# Interface variants of a minibinder against ribosomal protein uS15

The target is small ribosomal subunit protein uS15 from Alphaproteobacteria.

Target sequence: MSQIAPHRREAKTAVIKDNATKSNDTGSPEVQIAVLTHRINELTEHFKAHKKDNHSRRGLLKMVSQRRQLLDYVKAKDNARYQKIIEKNGIRR

Starting binder sequence: GEVERAIRRIKRLIRRLEAGEISADETFYAMVKVPLEVPDRRVIRAAQDALPVVFKYAAIEKAQQ

A model of the two together, with the target as the first chain:
Amino acid sequence: MSQIAPHRREAKTAVIKDNATKSNDTGSPEVQIAVLTHRINELTEHFKAHKKDNHSRRGLLKMVSQRRQLLDYVKAKDNARYQKIIEKNGIRR
Amino acid sequence: GEVERAIRRIKRLIRRLEAGEISADETFYAMVKVPLEVPDRRVIRAAQDALPVVFKYAAIEKAQQ
């Protein structure tokens, strides 16, 4: 085990930063909610076709909760932005 | 209103599960749709709070296989 791993984490941070210009979209509420919505839809379809386990079931509800938290944050700060996000993602409220 | 009705729907699903009327898998599938249709924090919380009961009955059902 390395006693000095912080520079490896700095290298990981640098890799993340190198992708930040490509992932600026992944940091915004719009992108994060879209990614969560995609994953929620995929996992919901997965349960129709595949064996369901408790981890995946817990994970689905966790993602729904995370998405609602982000949506509530946006709504509190900018209701017009919130309305556009829910419309784009087919979220009913 | 709608939130209260959604929470009652979740509770009714759990009562049916406990009564043996529907399986744990059927219960989960129906229950997860509720916070998707009514995505209010209270409805999501109710579904999350109910999930351990679903897991309990899923384990009971598996042990009886």

All structures and outcomes described here are computed predictions, and none has been measured experimentally.

## Helix contacts with target residues Leu60 to Arg68

The first variant carries p.Gln48Ile in binder helix 3, where glutamine only grazes the target's Leu61, Lys62 and Ser65. Evaluated against the starting design, its predicted effect on binding is strongly unfavorable. No reliable bound arrangement emerges. Such light contacts hardly explain the loss, although a β-branched side chain may fit poorly here.

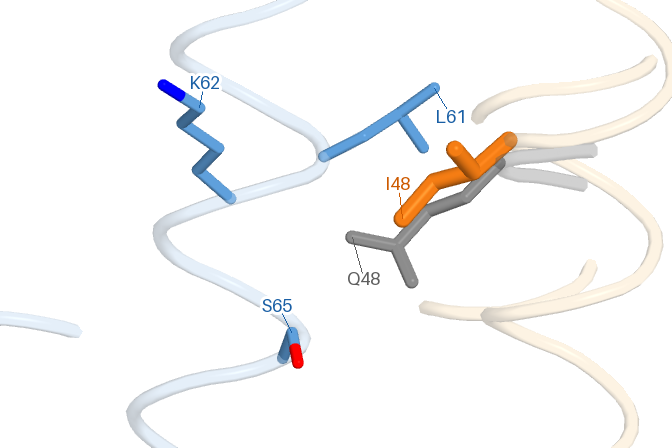
Mutation p.Gln48Ile, with the old side chain in gray, the new one in orange, and target Leu61, Lys62 and Ser65 in blue. The close-ups each come from a single predicted structure, whose polar contacts are dashed; a bond that most other predictions lack is treated as absent in the text.

In the same helix, p.Ile44Ser replaces an isoleucine resting against target Val64, Ser65 and Arg68. The result is predicted to be a much looser binder than the starting design. Its placement is uncertain, plausibly because a small polar serine cannot cover the valine and the aliphatic stem of the arginine.

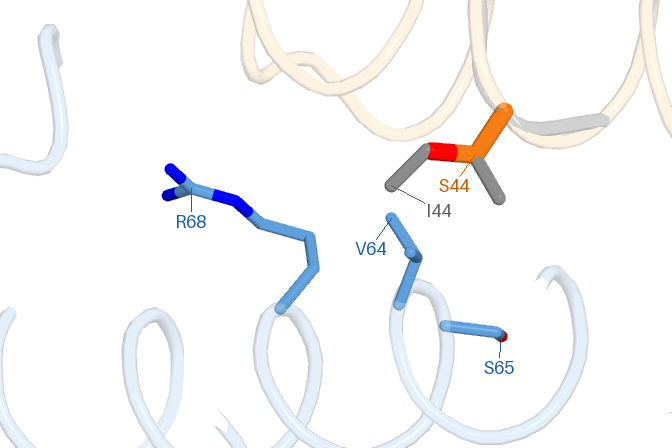
Mutation p.Ile44Ser, laid onto the earlier design's pose, with target Val64, Ser65 and Arg68.

The next variant combines p.Arg9Glu in helix 1 with p.Val32Ile in helix 2. Binder Arg9 has no persistent target partner, while Val32 lies against target Leu60. With both in place, the binder is predicted to outperform the starting design, and it becomes the best design so far. Glu9 likewise lacks a partner, Ile32 still meets Leu60, and binder Asp25 gains a salt bridge to target Lys52. Isoleucine may fill the hydrophobic contact better, but the two mutations' contributions cannot be separated.

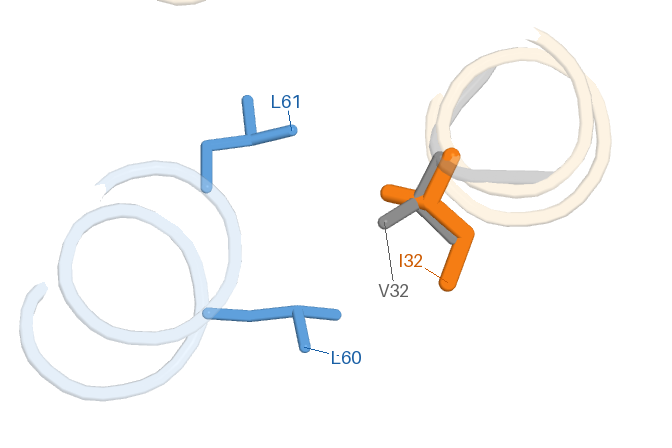
Mutation p.Val32Ile beside target Leu60 and Leu61.

## The loop and the start of helix 2

Mutation p.Pro39Leu alters a binder loop residue that makes a backbone hydrogen bond to target Arg68 and leans on Arg93. It is predicted to render the binder far less potent at binding than the best design so far. The complex is no longer well defined, suggesting that leucine gives up proline's restraint on the loop without offering these arginines anything in return.

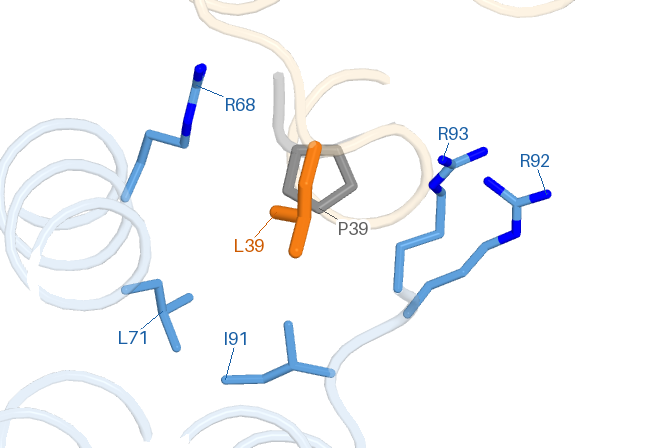
Mutation p.Pro39Leu among target Arg68, Leu71, Ile91, Arg92 and Arg93.

In helix 2, p.Asp25Leu replaces an aspartate that lies against target Lys52 and forms salt bridges with it and with Arg57. Computed for this variant is much weaker binding than for the best design so far. No dependable pose is found, probably because leucine cannot supply a polar partner to this basic patch.

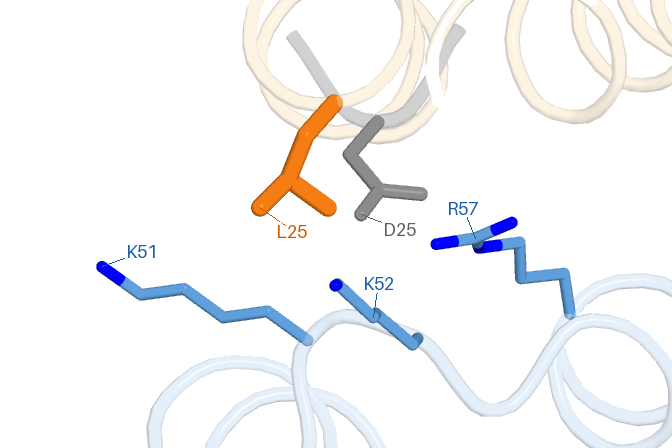
Mutation p.Asp25Leu facing target Lys51, Lys52 and Arg57.

At the same position, p.Asp25Asn puts an amide in place of the carboxylate that pairs with target Lys52 and Arg57. The prediction flags a possible affinity gain, and this variant becomes the best design so far. Asn25 hydrogen bonds to target Arg57 and rests against Lys51. Considered alongside leucine, this suggests that the position needs hydrogen bonding capacity more than negative charge.

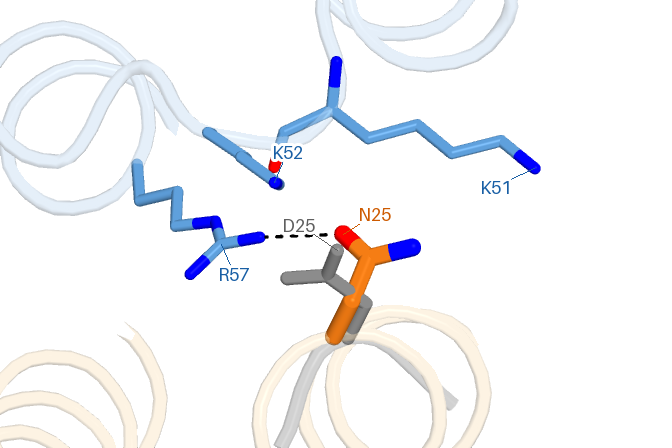
Mutation p.Asp25Asn facing target Lys51, Lys52 and Arg57.

## Helix 3 and the end of helix 2

Mutation p.Leu51Trp enlarges a helix 3 residue that contacts target Arg58 and Leu61. Relative to the best design so far, the predicted effect on binding is unfavorable. Trp51 retains Leu61 but loses Arg58, while binder Tyr29 gains a hydrogen bond to the backbone of target Phe47. The rigid indole may be too bulky to settle where leucine does.

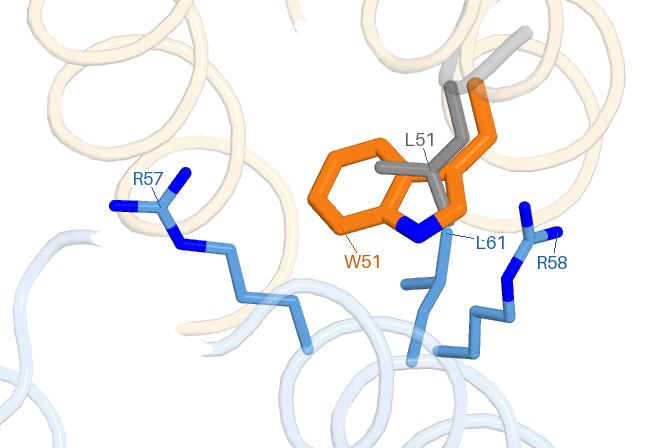
Mutation p.Leu51Trp with target Arg57, Arg58 and Leu61.

At the end of helix 2, p.Glu37Pro replaces a glutamate that now only brushes target Arg92. The resulting binder is expected to hold the target far more loosely than the best design so far. It cannot be placed with confidence. Since proline lacks an amide hydrogen and restricts backbone geometry, distortion of the helix and adjoining loop is a likelier cause than a lost contact.

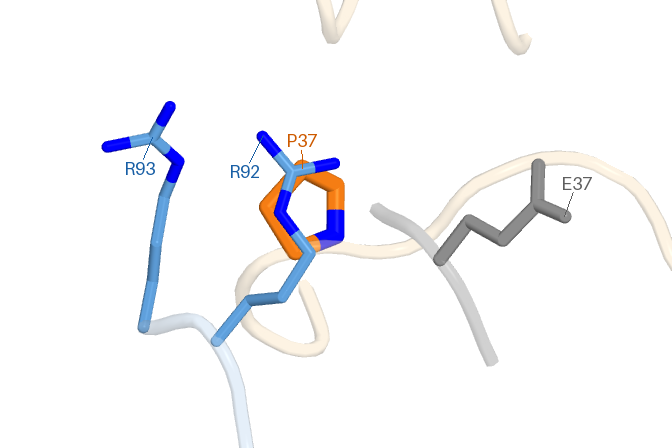
Mutation p.Glu37Pro, laid onto the earlier design's pose, with target Arg92 and Arg93.

The pair p.Ile44Gln and p.Ala47Ser changes helix 3 where binder Ile44 covers target Val64, Ser65 and Arg68, and binder Ala47 meets target Leu61. With both in place, the binder is predicted to underperform the best design so far by a wide margin. No clear binding mode remains. Burying polar groups against valine and leucine is probably costly, although neither mutation can be blamed individually.

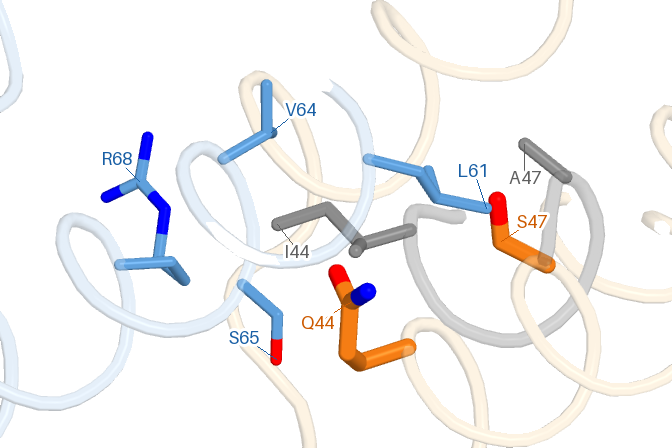
Mutations p.Ile44Gln and p.Ala47Ser opposite target Leu61, Val64, Ser65 and Arg68.

Mutation p.Ile44Ser now recurs in the binder carrying Glu9, Asn25 and Ile32, where Ile44 still contacts target Val64, Ser65 and Arg68. It renders the modelled binding far less potent than that of the best design so far. The pose is again unresolved, which suggests that the mutations carried forward cannot substitute for this hydrophobic contact.

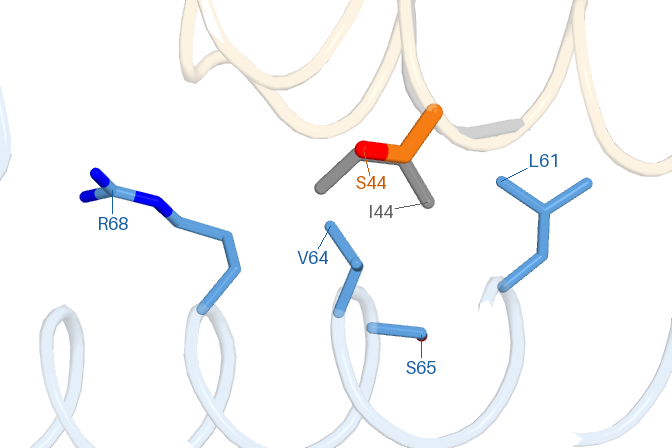
Mutation p.Ile44Ser, laid onto the earlier design's pose, with target Leu61, Val64, Ser65 and Arg68.

## Around target Arg57 and Arg68

In helix 2, p.Phe28Gln replaces a ring that lies against target Phe47 and Arg57. The computed binding is much weaker than that of the best design so far. Gln28 touches and hydrogen bonds to Arg57 but loses Phe47. Binder Ile32 also reaches Arg57, binder Phe55 leaves it, and binder Pro35 settles against target Leu61. The hydrogen bond apparently cannot replace aromatic packing.

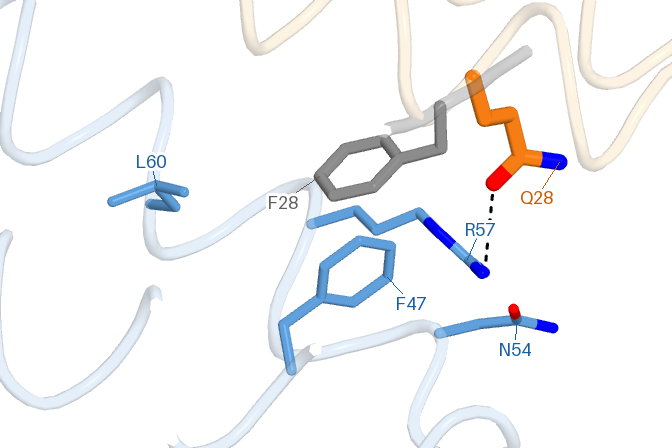
Mutation p.Phe28Gln among target Phe47, Asn54, Arg57 and Leu60.

In the loop, p.Pro39Gln replaces the proline that makes a backbone hydrogen bond to target Arg68. The prediction flags a possible large loss of affinity relative to the best design so far. Gln39 keeps that bond and adds another to target Arg67, so the contacts do not explain the result. Greater loop flexibility is one possible cost.

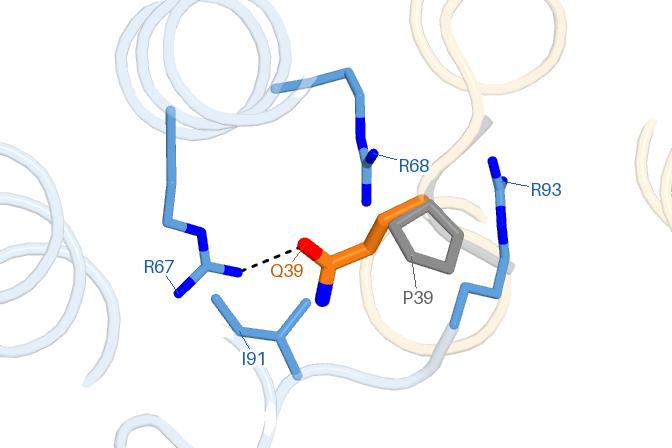
Mutation p.Pro39Gln with target Arg67, Arg68, Ile91 and Arg93.

Mutations p.Arg41Ser and p.Gln48Ser together shorten two helix 3 side chains, which rest on target Arg68 and Leu61, respectively. Evaluated against the best design so far, the predicted effect is strongly unfavorable. The binder finds no convincing placement. Serine may be too short to maintain either contact, but the share of each mutation is unknown.

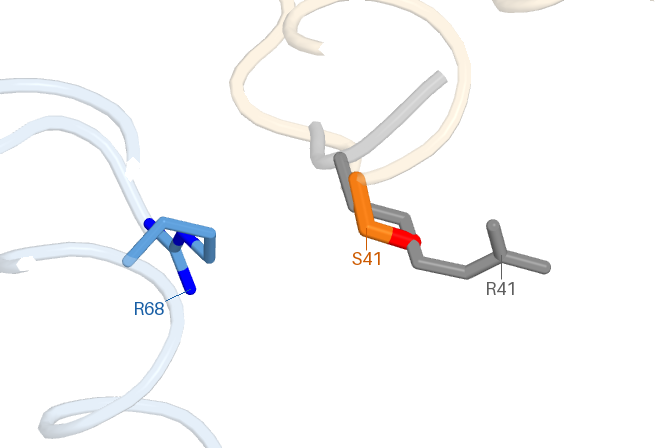
Mutation p.Arg41Ser beside target Arg68.

Mutation p.Phe28Val puts a small aliphatic side chain where the binder's ring meets target Phe47 and Arg57. The result is predicted to be a looser binder than the best design so far. Val28 keeps only Arg57, and the contacts of binder Ile32, Pro35 and Phe55 shift as they do with glutamine. Both substitutions lose target Phe47, and valine's milder penalty suggests that hydrophobicity helps even without the ring's reach.

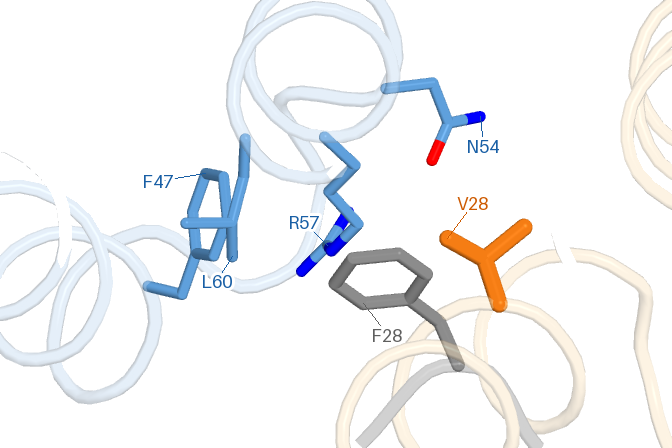
Mutation p.Phe28Val among target Phe47, Asn54, Arg57 and Leu60.

## Positions flanking target Leu61

Within helix 2, p.Pro35Thr replaces a proline in only glancing contact with target Leu61. With threonine in place, the binder is predicted to outperform the best design so far by a wide margin, and the mutation is carried forward. Thr35 merely skims target Leu61 and Val64, while binder Asn25 gains a hydrogen bond to the backbone of target Phe47. The benefit may be indirect, with removal of an internal proline letting the helix seat more regularly.

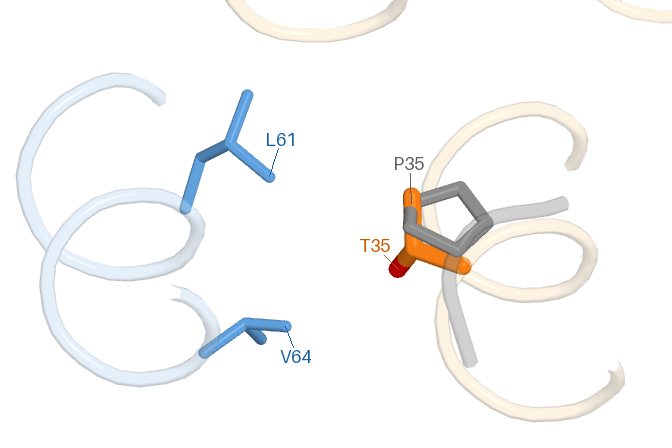
Mutation p.Pro35Thr near target Leu61 and Val64.

Mutation p.Gln48Glu introduces a charge where the binder's glutamine now rests on target Leu61. It is predicted to render the binder neither appreciably more nor less potent than the best design so far, and is not retained. Glu48 keeps Leu61 and hydrogen bonds to target Ser65, while binder Phe55 loses target Arg57. These changes may roughly cancel.

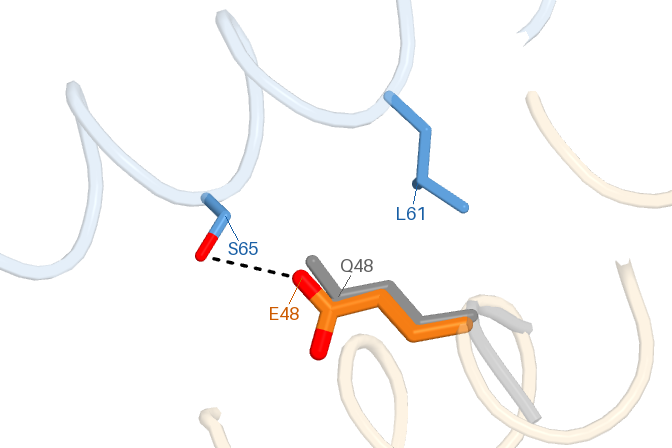
Mutation p.Gln48Glu with target Leu61 and Ser65.

Mutation p.Gln48Met makes the same neighbor of target Leu61 nonpolar. The computed binding is essentially unaltered, so the best design so far keeps glutamine. Met48 preserves the Leu61 contact. Glutamine, glutamate and methionine are all long and unbranched at the β carbon, so shape may matter more than polarity, although the isoleucine comparison comes from an earlier design.

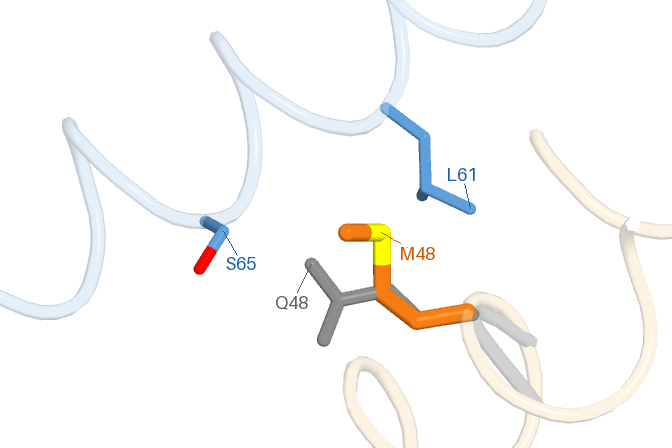
Mutation p.Gln48Met with target Leu61 and Ser65.

## The loop and the start of helix 3

Mutation p.Pro39Glu replaces the loop proline, which now contacts target Arg92 and Arg93 besides making its backbone hydrogen bond to Arg68. The prediction flags it as possibly neutral for affinity, and the best design so far stands. Glu39 forms salt bridges with target Arg67 and Arg68 and lies against the latter, which binder Arg41 no longer does. Binder Leu36 gains contacts with target Ile40 and Val64, and binder Asn25 with target Lys51. Charge pairing may repay the loss of proline as leucine and glutamine cannot, though those variants also lack Thr35.

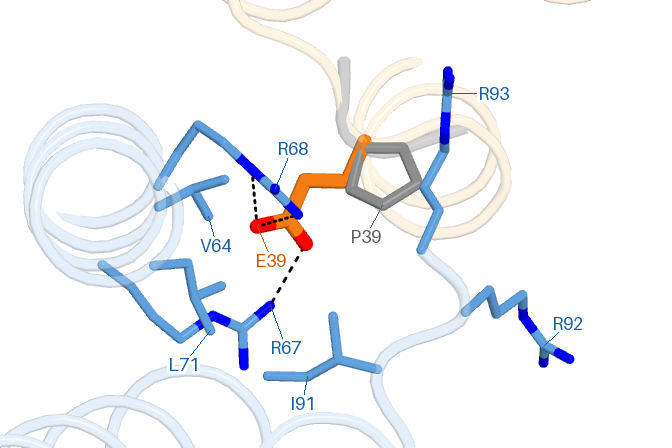
Mutation p.Pro39Glu among target residues including Arg67, Arg68, Arg92 and Arg93.

The pair p.Arg41Leu and p.Ile44Tyr alters the start of helix 3. Binder Arg41 touches target Arg68 and forms a salt bridge with Asp72, while binder Ile44 covers target Val64, Ser65 and Arg68. Against the best design so far, the predicted effect is strongly unfavorable. Leu41 only grazes target Gln69, and Tyr44 keeps Val64 and Arg68 but loses Ser65. Binder Pro39 now leans on target Arg68, losing its hydrogen bond there and its contact with Arg92, and binder Leu36 reaches target Val64. The missing salt bridge and the bulk of tyrosine could each contribute.

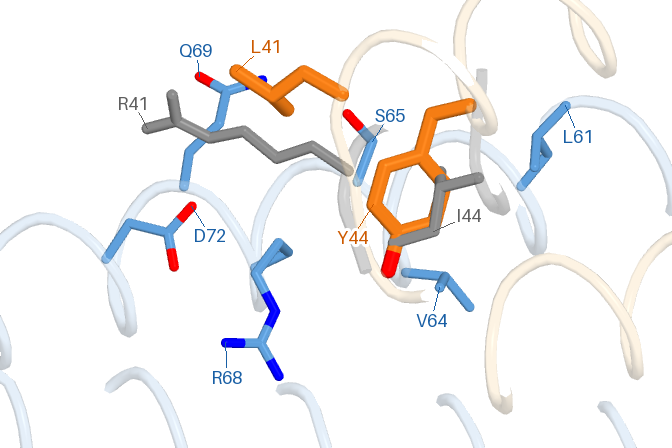
Mutations p.Ile44Tyr and p.Arg41Leu with target Leu61, Val64, Ser65, Arg68, Gln69 and Asp72.

## The interface as a whole

The best design overall carries p.Arg9Glu, p.Asp25Asn, p.Val32Ile and p.Pro35Thr. It is predicted to bind far better than the starting design, through a confidently modelled interface.

Final binder sequence: GEVERAIREIKRLIRRLEAGEISANETFYAMIKVTLEVPDRRVIRAAQDALPVVFKYAAIEKAQQ

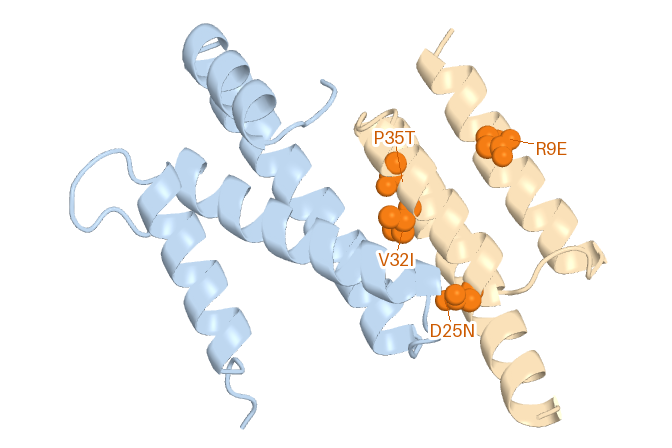
The final complex, with the target in pale blue, the binder in pale orange and side chains that differ from the start as orange spheres.

The predictions favor a closely fitted hydrophobic center. On the binder, this means an aromatic ring at position 28 against target Phe47 and Arg57, isoleucine at 44 against target Val64, Ser65 and Arg68, and leucine in preference to tryptophan at 51, beside target Leu61. Binder Ile32 and Ala47 complete the cover of target Leu60 and Leu61, and binder Tyr29 and Phe55, which are never varied, extend the packing.

Around this center, the predictions favor asparagine at binder position 25 for hydrogen bonding, and a long, flexible side chain at 48. Loop position 39 suits proline, or glutamate paired with the target's arginines. Binder Glu2 and Arg41 supply salt bridges to target Arg93 and Asp72, respectively, although their individual worth is not isolated.

The predictions disfavor proline in binder helix 2, at either 35 or 37, along with leucine at 25, loss of the ring at 28, leucine or glutamine at 39, serine at 44 and isoleucine at 48. An added hydrogen bond does not appear to compensate for lost hydrophobic packing or a less suitable backbone.